The target is a nuclear transport factor 2 family protein from Carboxylicivirga.

Target sequence: MKTFSNFKANKDIKPIKDVLDTLVIAQESGDINAFSKCFYKGNNITNIGTDIDEIWHDWESFYSSIKPALSSNSNYTIATKDTHINLSKNKDVAWYYQLLDTSIETKGEQQRLEGFRHTGVLEKINNSWQIVQSHVSLPDNNFRQA

Starting binder sequence: SFRDEAERYLERLSPEELERIAASPEAQADFLESVIEAEGGQYSWRDALALLVPFPALYRLIAKVLERQR

Modelled complex:
Amino acid sequence: MKTFSNFKANKDIKPIKDVLDTLVIAQESGDINAFSKCFYKGNNITNIGTDIDEIWHDWESFYSSIKPALSSNSNYTIATKDTHINLSKNKDVAWYYQLLDTSIETKGEQQRLEGFRHTGVLEKINNSWQIVQSHVSLPDNNFRQA
Amino acid sequence: SFRDEAERYLERLSPEELERIAASPEAQADFLESVIEAEGGQYSWRDALALLVPFPALYRLIAKVLERQR
């Protein structure tokens, strides 16, 4: 069974995937300018992180929160395990999910946080794909049997 | 939660200590490790990393605590 991301629209999909790849690299390198270029800077965006306080309803609040945090820069890597992208029939809206694993090296040891789900929506605005909504989550594994 | 415990420990620190942690990834890792140790095995680095990735929530917690002290 194939999704819309697998039909003959691969060159239509590529610029969308390029935005998502750029976002990963920007987060790894702390590059606020590259990070910012991935997002629509309007009033009708929503971005959601994993922390309870990480819901932003406009660009200014999102940017103000991310800029100093990204500049303080944690040395980490983000491995993209999977990416699925769908296009609207008019090819002006896309939605996606990604499976992402992260790691950071501290004091010579590699620490890992795996299983991130990153989903969102992009719009093609002025011939440029821009994220208008994003959401990142981790699966909830509160209980385990021995 | 680990986030709640981390915030409680931050609230006991001076503004100078908070600013030092905010400015240094190594200091952030040291702080998070100290919280893990203080909580006696209840939490692990998996819990602590959620405050560093994908967005550095620890930085925002520090800023929030600093604002309350002023």
């Amino acid at each position: 069974m194939k999704t819309f991301s697998n039909f003959k629209a691969n060159k239509d999909i590529k610029p969308i995937k390029d935005v998502l790849d750029t976002l990963v690299i920007a987060q790894e390198s702390g590059d606020i300018n590259a990070f910012s270029k991935c997002f629509y800077k309007g009033n009708n965006i929503t971005n959601i992180g994993t922390d309870i306080d990480e819901i932003w309803h406009d660009w200014e609040s999102f940017y103000s929160s991310i800029k100093p945090a990204l500049s303080s820069n944690s040395n980490y890597t983000i491995a993209t395990k999977d990416t699925h992208i769908n296009l609207s029939k008019n090819k002006d809206v896309a939605w996606y999910y990604q499976l992402l694993d992260t790691s950071i090296e501290t004091k010579g040891e590699q620490q890992r946080l795996e299983g991130f789900r990153h989903t969102g929506v992009l719009e093609k605005i002025n011939n440029s794909w821009q994220i208008v909504q994003s959401h990142v989550s981790l699966p909830d594994n509160n209980f385990r049997q021995a | 939660s680990f986030r709640d415990e981390a915030e409680r420990y931050l609230e006991r620190l001076s503004p100078e200590e908070l600013e030092r942690i905010a400015a240094s990834p190594e200091a952030q890792a040291d702080f998070l490790e100290s919280v893990i140790e203080a909580e006696g095995g209840q939490y692990s680095w998996r819990d602590a990393l959620a405050l560093l990735v994908p967005f550095p929530a620890l930085y925002r917690l520090i800023a929030k605590v600093l604002e309350r002290q002023r």

Every structure and every effect on binding described here is predicted by computation, not measured.

## Variant 1: Y59F

Y59F, in the binder's fifth helix, is computed to be unfavorable. The tyrosine rests against the target's P68 and A69, whereas with phenylalanine the complex cannot be modelled reliably. Only a hydroxyl group is removed, and the tyrosine's contacts do not explain why it matters. The starting design remains the running best.

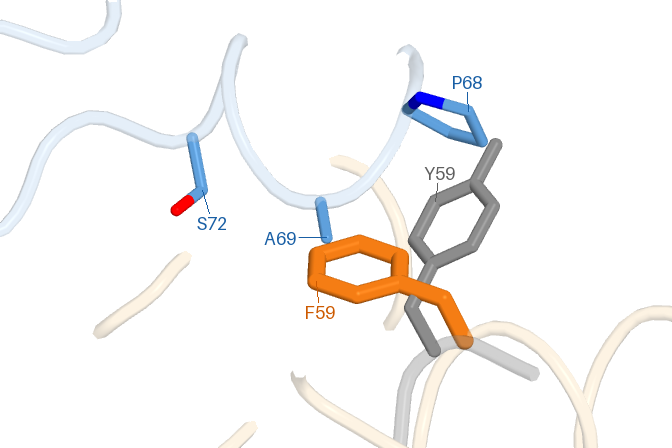
Y59F beside target P68, A69 and S72, with the old side chain in gray, the new one in orange and the target's residues in blue. Here and below, any dashes link polar atoms that lie close in one sampled model; a bond that most other predictions lack is treated as absent in the text.

## Variant 2: P54F

With P54F, in the loop between helices 4 and 5, the binder is predicted to bind more tightly. Proline touches the target's F116 and V136. Phenylalanine keeps both and extends to I78, L100 and T102, while the backbone hydrogen bond at this position moves from target Q27 to Y76. The larger ring probably fills a mostly nonpolar surface that proline only partly covers.

Elsewhere, binder A22 gains a backbone hydrogen bond to target S72, and binder D30 loses its salt bridge to target K107. This variant becomes the running best.

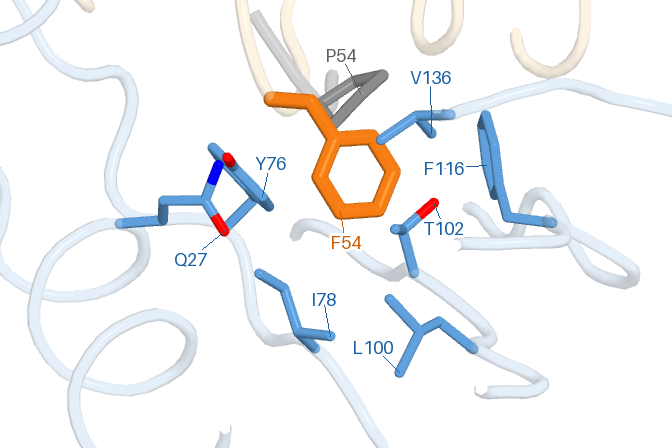
P54F among target Q27, Y76, I78, L100, T102, F116 and V136.

## Variant 3: L52I

L52I, in helix 4, leaves predicted binding about the same. Both isomers only graze the target's S74, Y76 and I104, so moving the branch point presumably changes little that the target encounters. Leucine stays.

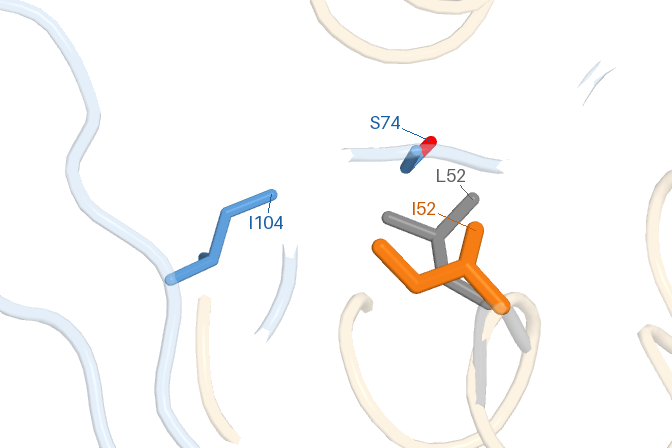
L52I near target S74 and I104.

## Variant 4: V53I

The loop edit V53I brings a large predicted loss and is dropped. Valine nestles against the target's Y76, T102 and F116. Isoleucine no longer meets F116, and the neighboring binder F54 loses its backbone hydrogen bond to Y76. The site seems to fit valine closely enough that one extra carbon displaces the loop.

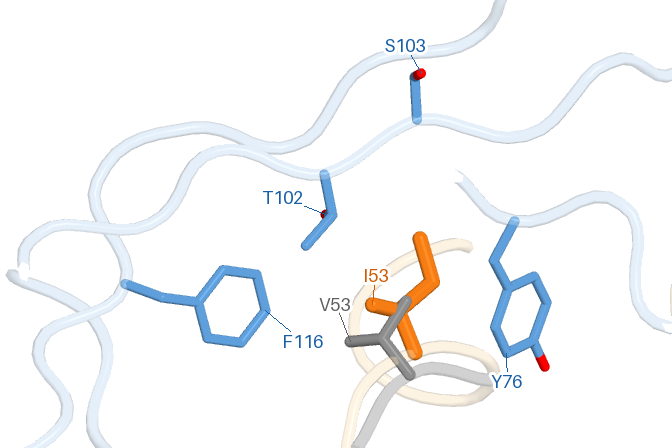
V53I with target Y76, T102, S103 and F116.

## Variant 5: R60Y

The calculation strongly disfavors R60Y, in helix 5. Arginine lies along the target's D53, E54 and W56 and hydrogen-bonds to the backbone of D53; the tyrosine variant yields no dependable binding geometry. A flexible, positive side chain likely suits this acidic loop better than a neutral ring does, and R60 is retained.

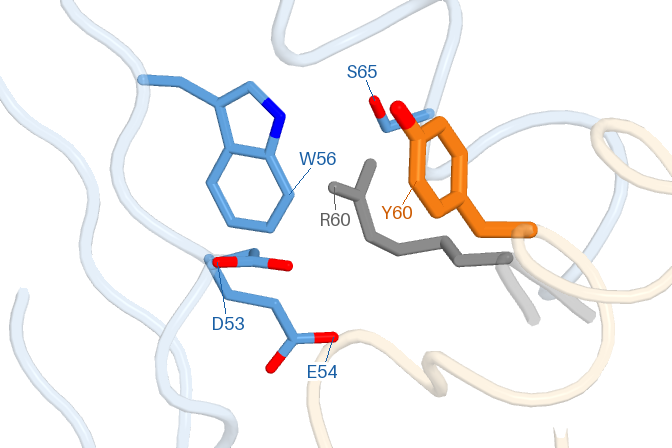
R60Y beside target D53, E54, W56 and S65.

## Variant 6: E33D and L52Y

Together, E33D in helix 3 and L52Y in helix 4 are computed to be highly unfavorable, leaving the binder's placement uncertain. E33 forms a salt bridge with target K107, which a shorter aspartate may struggle to reach. Tyrosine adds bulk where leucine only skims target S74, Y76 and I104. Either edit could be responsible, and neither is kept.

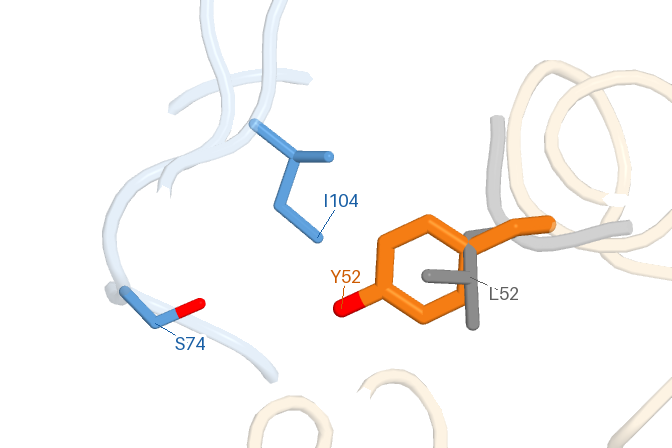
L52Y near target S74 and I104.

## Variant 7: L49E

L49E, in helix 4, is predicted to bind far more weakly and is discarded. Leucine sits against the target's strand residues S103, I104, R112 and L113. With glutamate, no trustworthy complex emerges. Despite the nearby arginine, the site probably calls for nonpolar contact, and covering a carboxylate there would cost it its surrounding water.

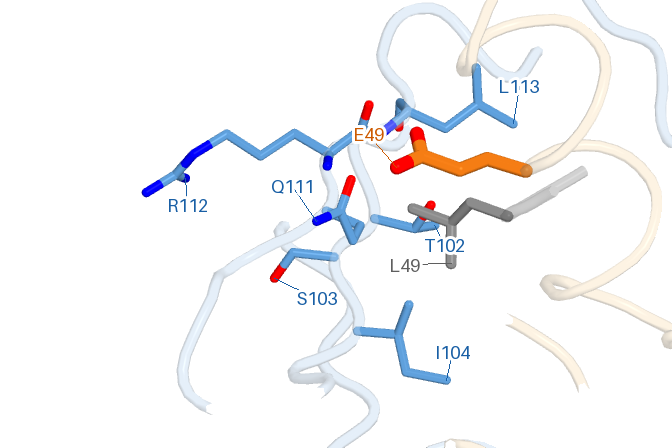
L49E with target T102, S103, I104, Q111, R112 and L113.

## Variant 8: P25F

A predicted loss follows from P25F, in helix 3. Proline touches the target's N73 and S74. Phenylalanine leaves N73 and spreads across S74, N75, Y76 and I104, while the hydrogen bond from binder A22 to target S72 disappears. The wider contact may not repay the loss of a compact, rigid residue near the start of the helix, so proline remains.

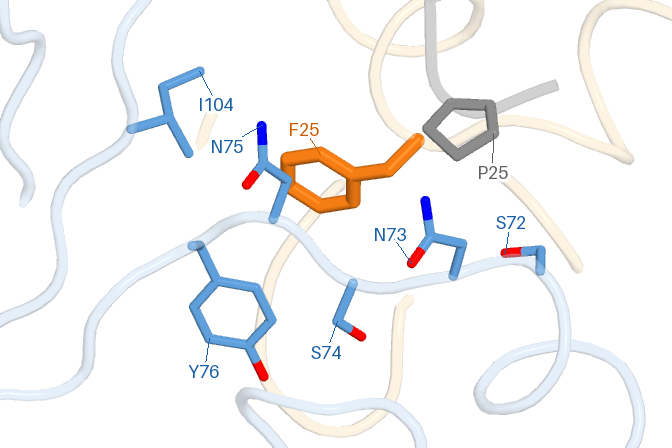
P25F beside target S72, N73, S74, N75, Y76 and I104.

## Variant 9: L49Y

L49Y is strongly disfavored by the calculation. Tyrosine keeps the leucine's partners, adds target T102 and Q111, and hydrogen-bonds to T102 and to the backbone from T102 to I104. However, binder V53 loses its own contact with T102. The ring may crowd its neighbor, and its hydrogen bonds may merely replace those the target makes with water. The running best keeps L49.

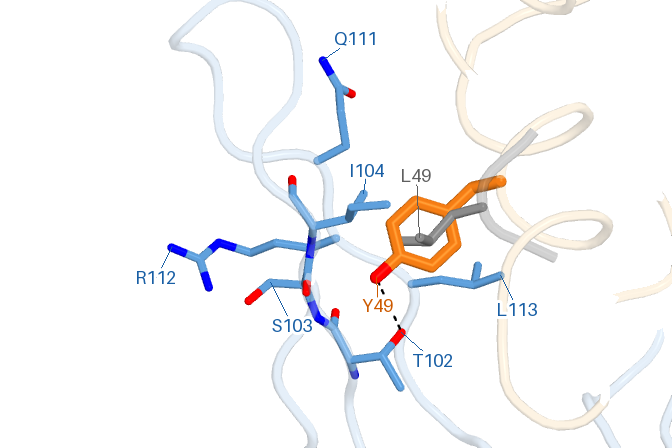
L49Y against target T102, S103, I104, Q111, R112 and L113.

## Variant 10: E33R

Reversing a charge with E33R gives a large predicted loss. The glutamate's salt bridge to target K107 is gone, and arginine makes only glancing contact with T106 and K107. Exchanging an attractive pair for like charges is the probable cause, and the edit is set aside.

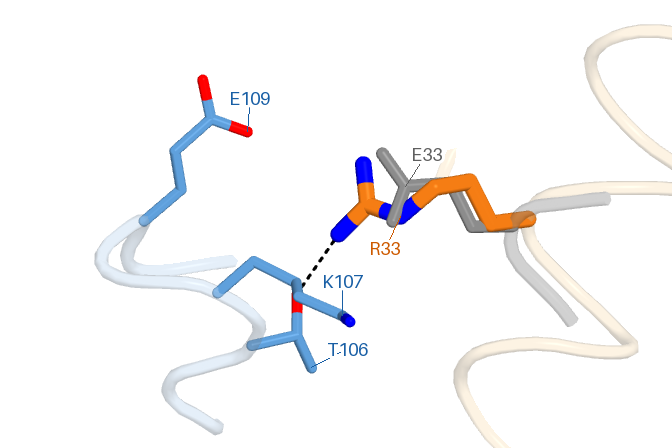
E33R near target T106, K107 and E109.

## Variant 11: R46Y

With R46Y, in helix 4, the binder is predicted to bind more weakly. Tyrosine preserves the arginine's contact with target L113 and adds a hydrogen bond to N141. Elsewhere, binder L49 parts from target S103, and binder R60 from target E54. These contacts offer no clear explanation, and arginine stays.

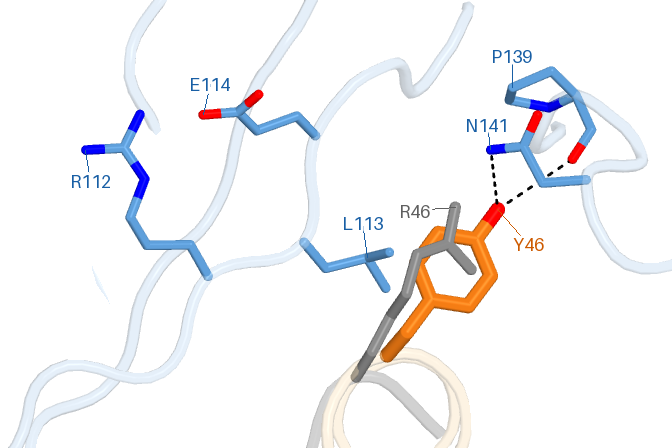
R46Y with target R112, L113, E114, P139 and N141.

## Variant 12: R3Q

R3Q, in helix 1, is computed to be very unfavorable. Arginine forms salt bridges with the target's D51 and D53, which neutral glutamine cannot reproduce, and the modelled complex becomes unreliable. Charge pairing with this acidic loop appears to help anchor the binder, so R3 is kept.

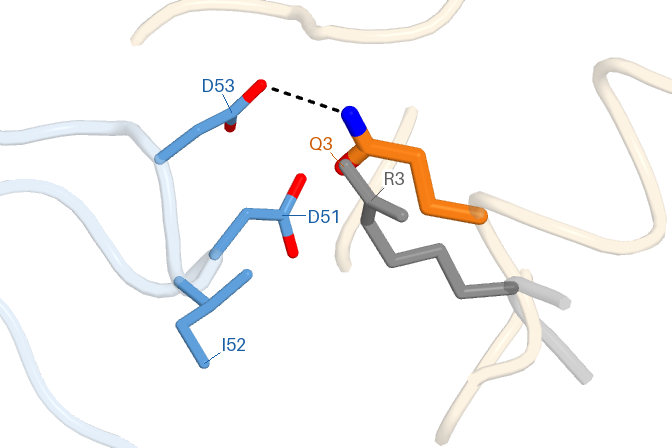
R3Q beside target D51, I52 and D53.

## Variant 13: A57M

Enlarging a helix 5 residue through A57M produces a large predicted loss. Both side chains touch target D51, and methionine finds no additional partner. The contacts do not settle the cause, although a long nonpolar chain may be hard to accommodate against this charged loop. Alanine remains.

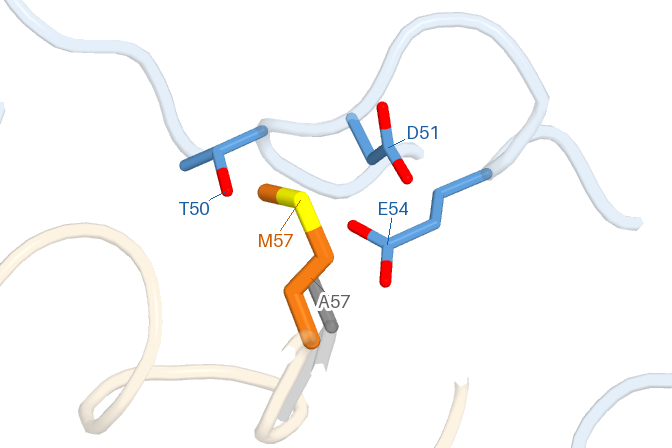
A57M near target T50, D51 and E54.

## Variant 14: W45L and R46H

The helix 4 pair W45L and R46H is heavily disfavored by the calculation. Tryptophan spans the target's T106 and Q111, while leucine reaches only Q111. Histidine, like arginine, touches target L113. The reduced coverage at position 45 may contribute, but the effects of the edits cannot be separated, and both are dropped.

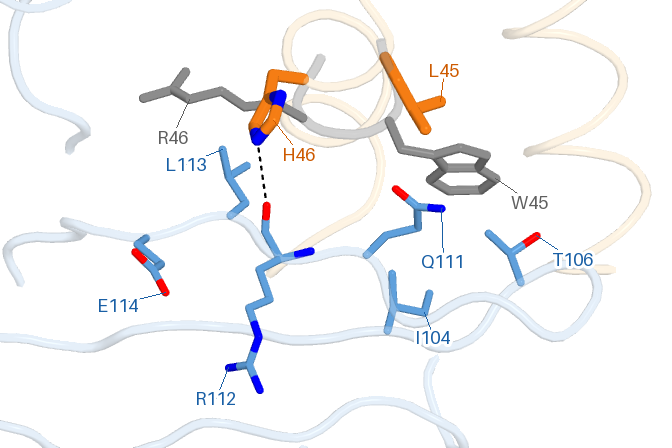
W45L and R46H with target I104, T106, Q111, R112, L113 and E114.

## Variant 15: D30P and A57G

Combining D30P in helix 3 with A57G in helix 5 is predicted to weaken binding greatly, and no credible arrangement of the complex results. D30 only brushes target K107, and A57 touches target D51. Proline within a helix and flexible glycine can each destabilize it, so the damage may lie in the binder's own fold. Neither edit can be singled out, and neither is carried forward.

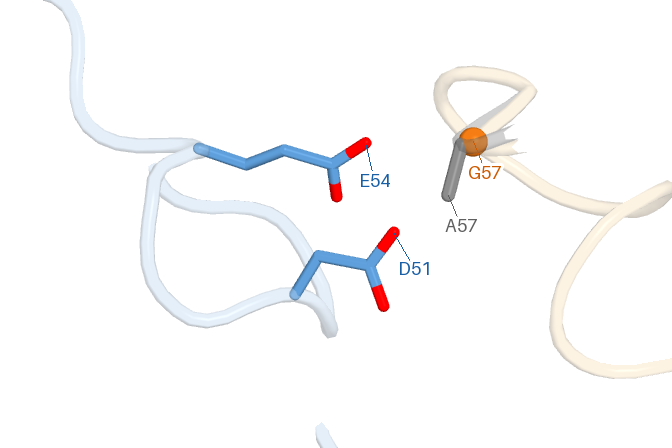
A57G near target D51 and E54.

## Variant 16: L49V

L49V is computed to be unfavorable, though less so than glutamate or tyrosine at this position. Valine holds on to target L113 but falls short of S103, I104 and R112. Taken together, these variants suggest a site that needs a nonpolar side chain of leucine's size, and leucine stays.

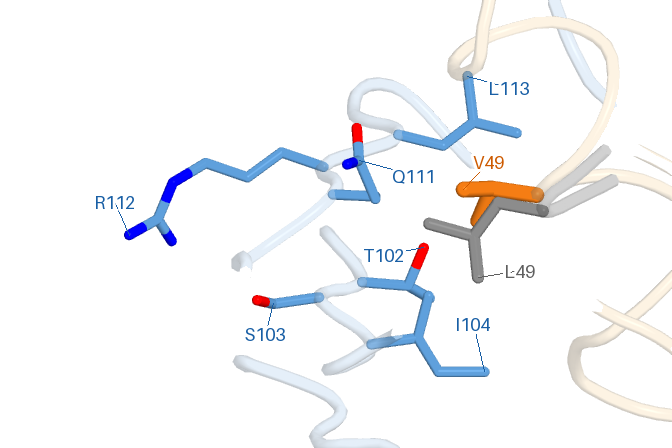
L49V among target T102, S103, I104, Q111, R112 and L113.

## Variant 17: A29I

A29I, in helix 3, brings a predicted gain. In the running best, alanine has no consistent contact with the target, whereas isoleucine reaches target I104 without other contacts being lost. It probably closes a gap over a nonpolar residue that binder L49 also touches. This variant becomes the running best.

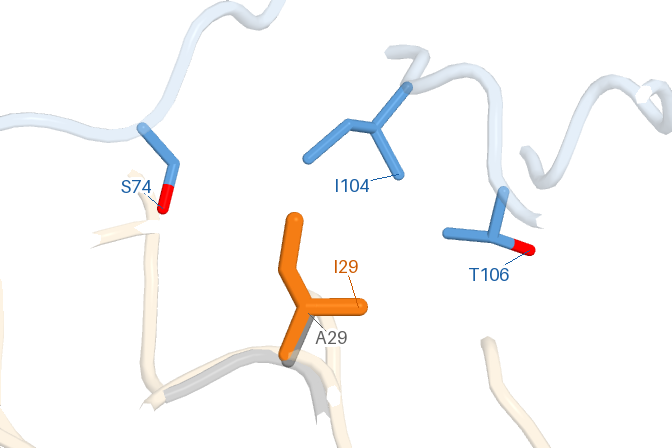
A29I with target S74, I104 and T106.

## Variant 18: Q42R and A50P

The calculation favors Q42R, in the loop before helix 4, combined with A50P within that helix. Neither glutamine nor arginine at position 42 engages the target steadily. Alanine at position 50 only skirts target T50, L113 and F143, while proline settles against L113.

Binder L49 also trades target S103 for Q111, and binder P56 gains target L70. A small reseating of the helix could explain the improvement, but neither edit is tested alone. Both enter the running best.

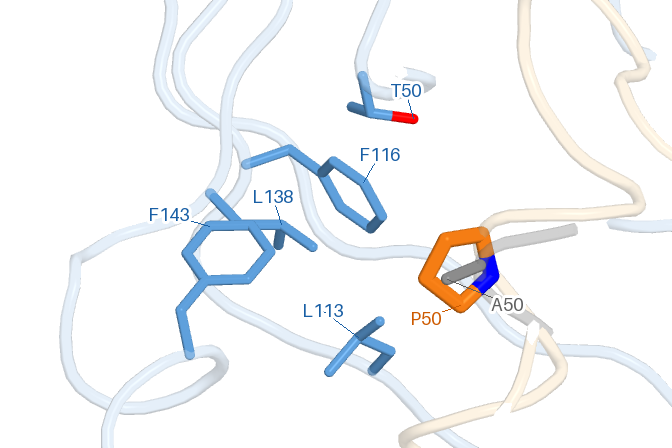
A50P beside target T50, L113, F116, L138 and F143.

## Variant 19: W45R

W45R is predicted to bind much more weakly and is not adopted. Tryptophan lies across the target's T106 and Q111; with arginine, the binder's position can no longer be predicted with confidence. A broad, flat ring seems to suit this surface better than a flexible charged chain, which is consistent with the earlier predicted loss involving W45L.

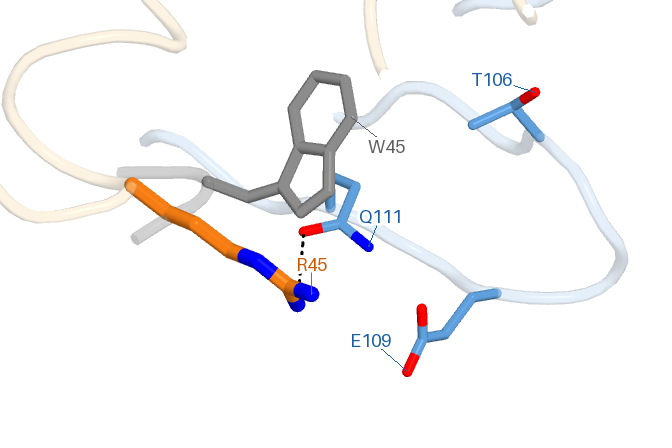
W45R near target T106, E109 and Q111.

## What the target wants from a binder

The best design overall is variant 18, carrying A29I, Q42R, A50P and P54F. It is predicted to bind far more tightly than the starting design, and its interface is modelled with confidence.

Final binder sequence: SFRDEAERYLERLSPEELERIAASPEAQIDFLESVIEAEGGRYSWRDALPLLVFFPALYRLIAKVLERQR

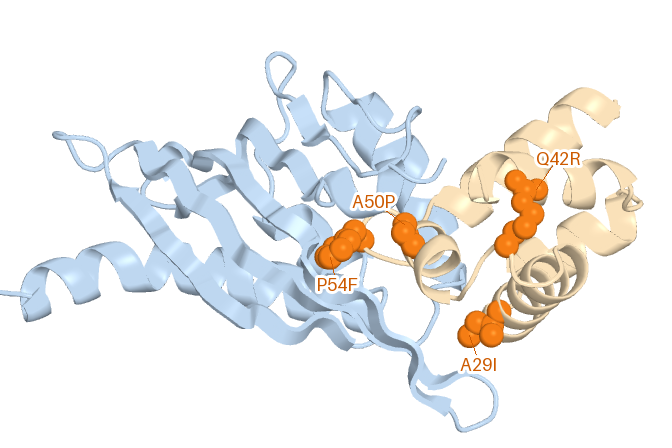
The whole final complex, with the target in pale blue, the binder in pale orange and the side chains that differ from the start as orange spheres.

The predictions favor a nonpolar core in the binder's loop: a compact valine at 53 and a phenylalanine at 54 covering target I78, L100, T102, F116 and V136. Binder F55 and P56, never edited, extend this core toward target F35, W56, F62, I66, A69 and L70. Beside it, the target surface around I104, T106, Q111 and L113 is best served by isoleucine at 29, tryptophan at 45, arginine at 46 and leucine at 49. Proline at 50 is supported only in combination with R42.

Opposite the target's acidic D51, D53 and E54, the calculation favors arginines at binder positions 3 and 60 and a small alanine at 57, with the unedited K64 adding a salt bridge. It also prefers proline at 25, tyrosine at 59, and glutamate over arginine at 33, although the E33 salt bridge is not among the final model's contacts.

The predictions argue against removing the positive charges that face the acidic loop, putting a charge at 45 or 49, shortening L49, and adding bulk at 25, 49, 53 or 57. Extra hydrogen bonds do not rescue the tyrosines at 46 or 49. Added size is favored where it reaches unfilled nonpolar surface, as at 29 and 54.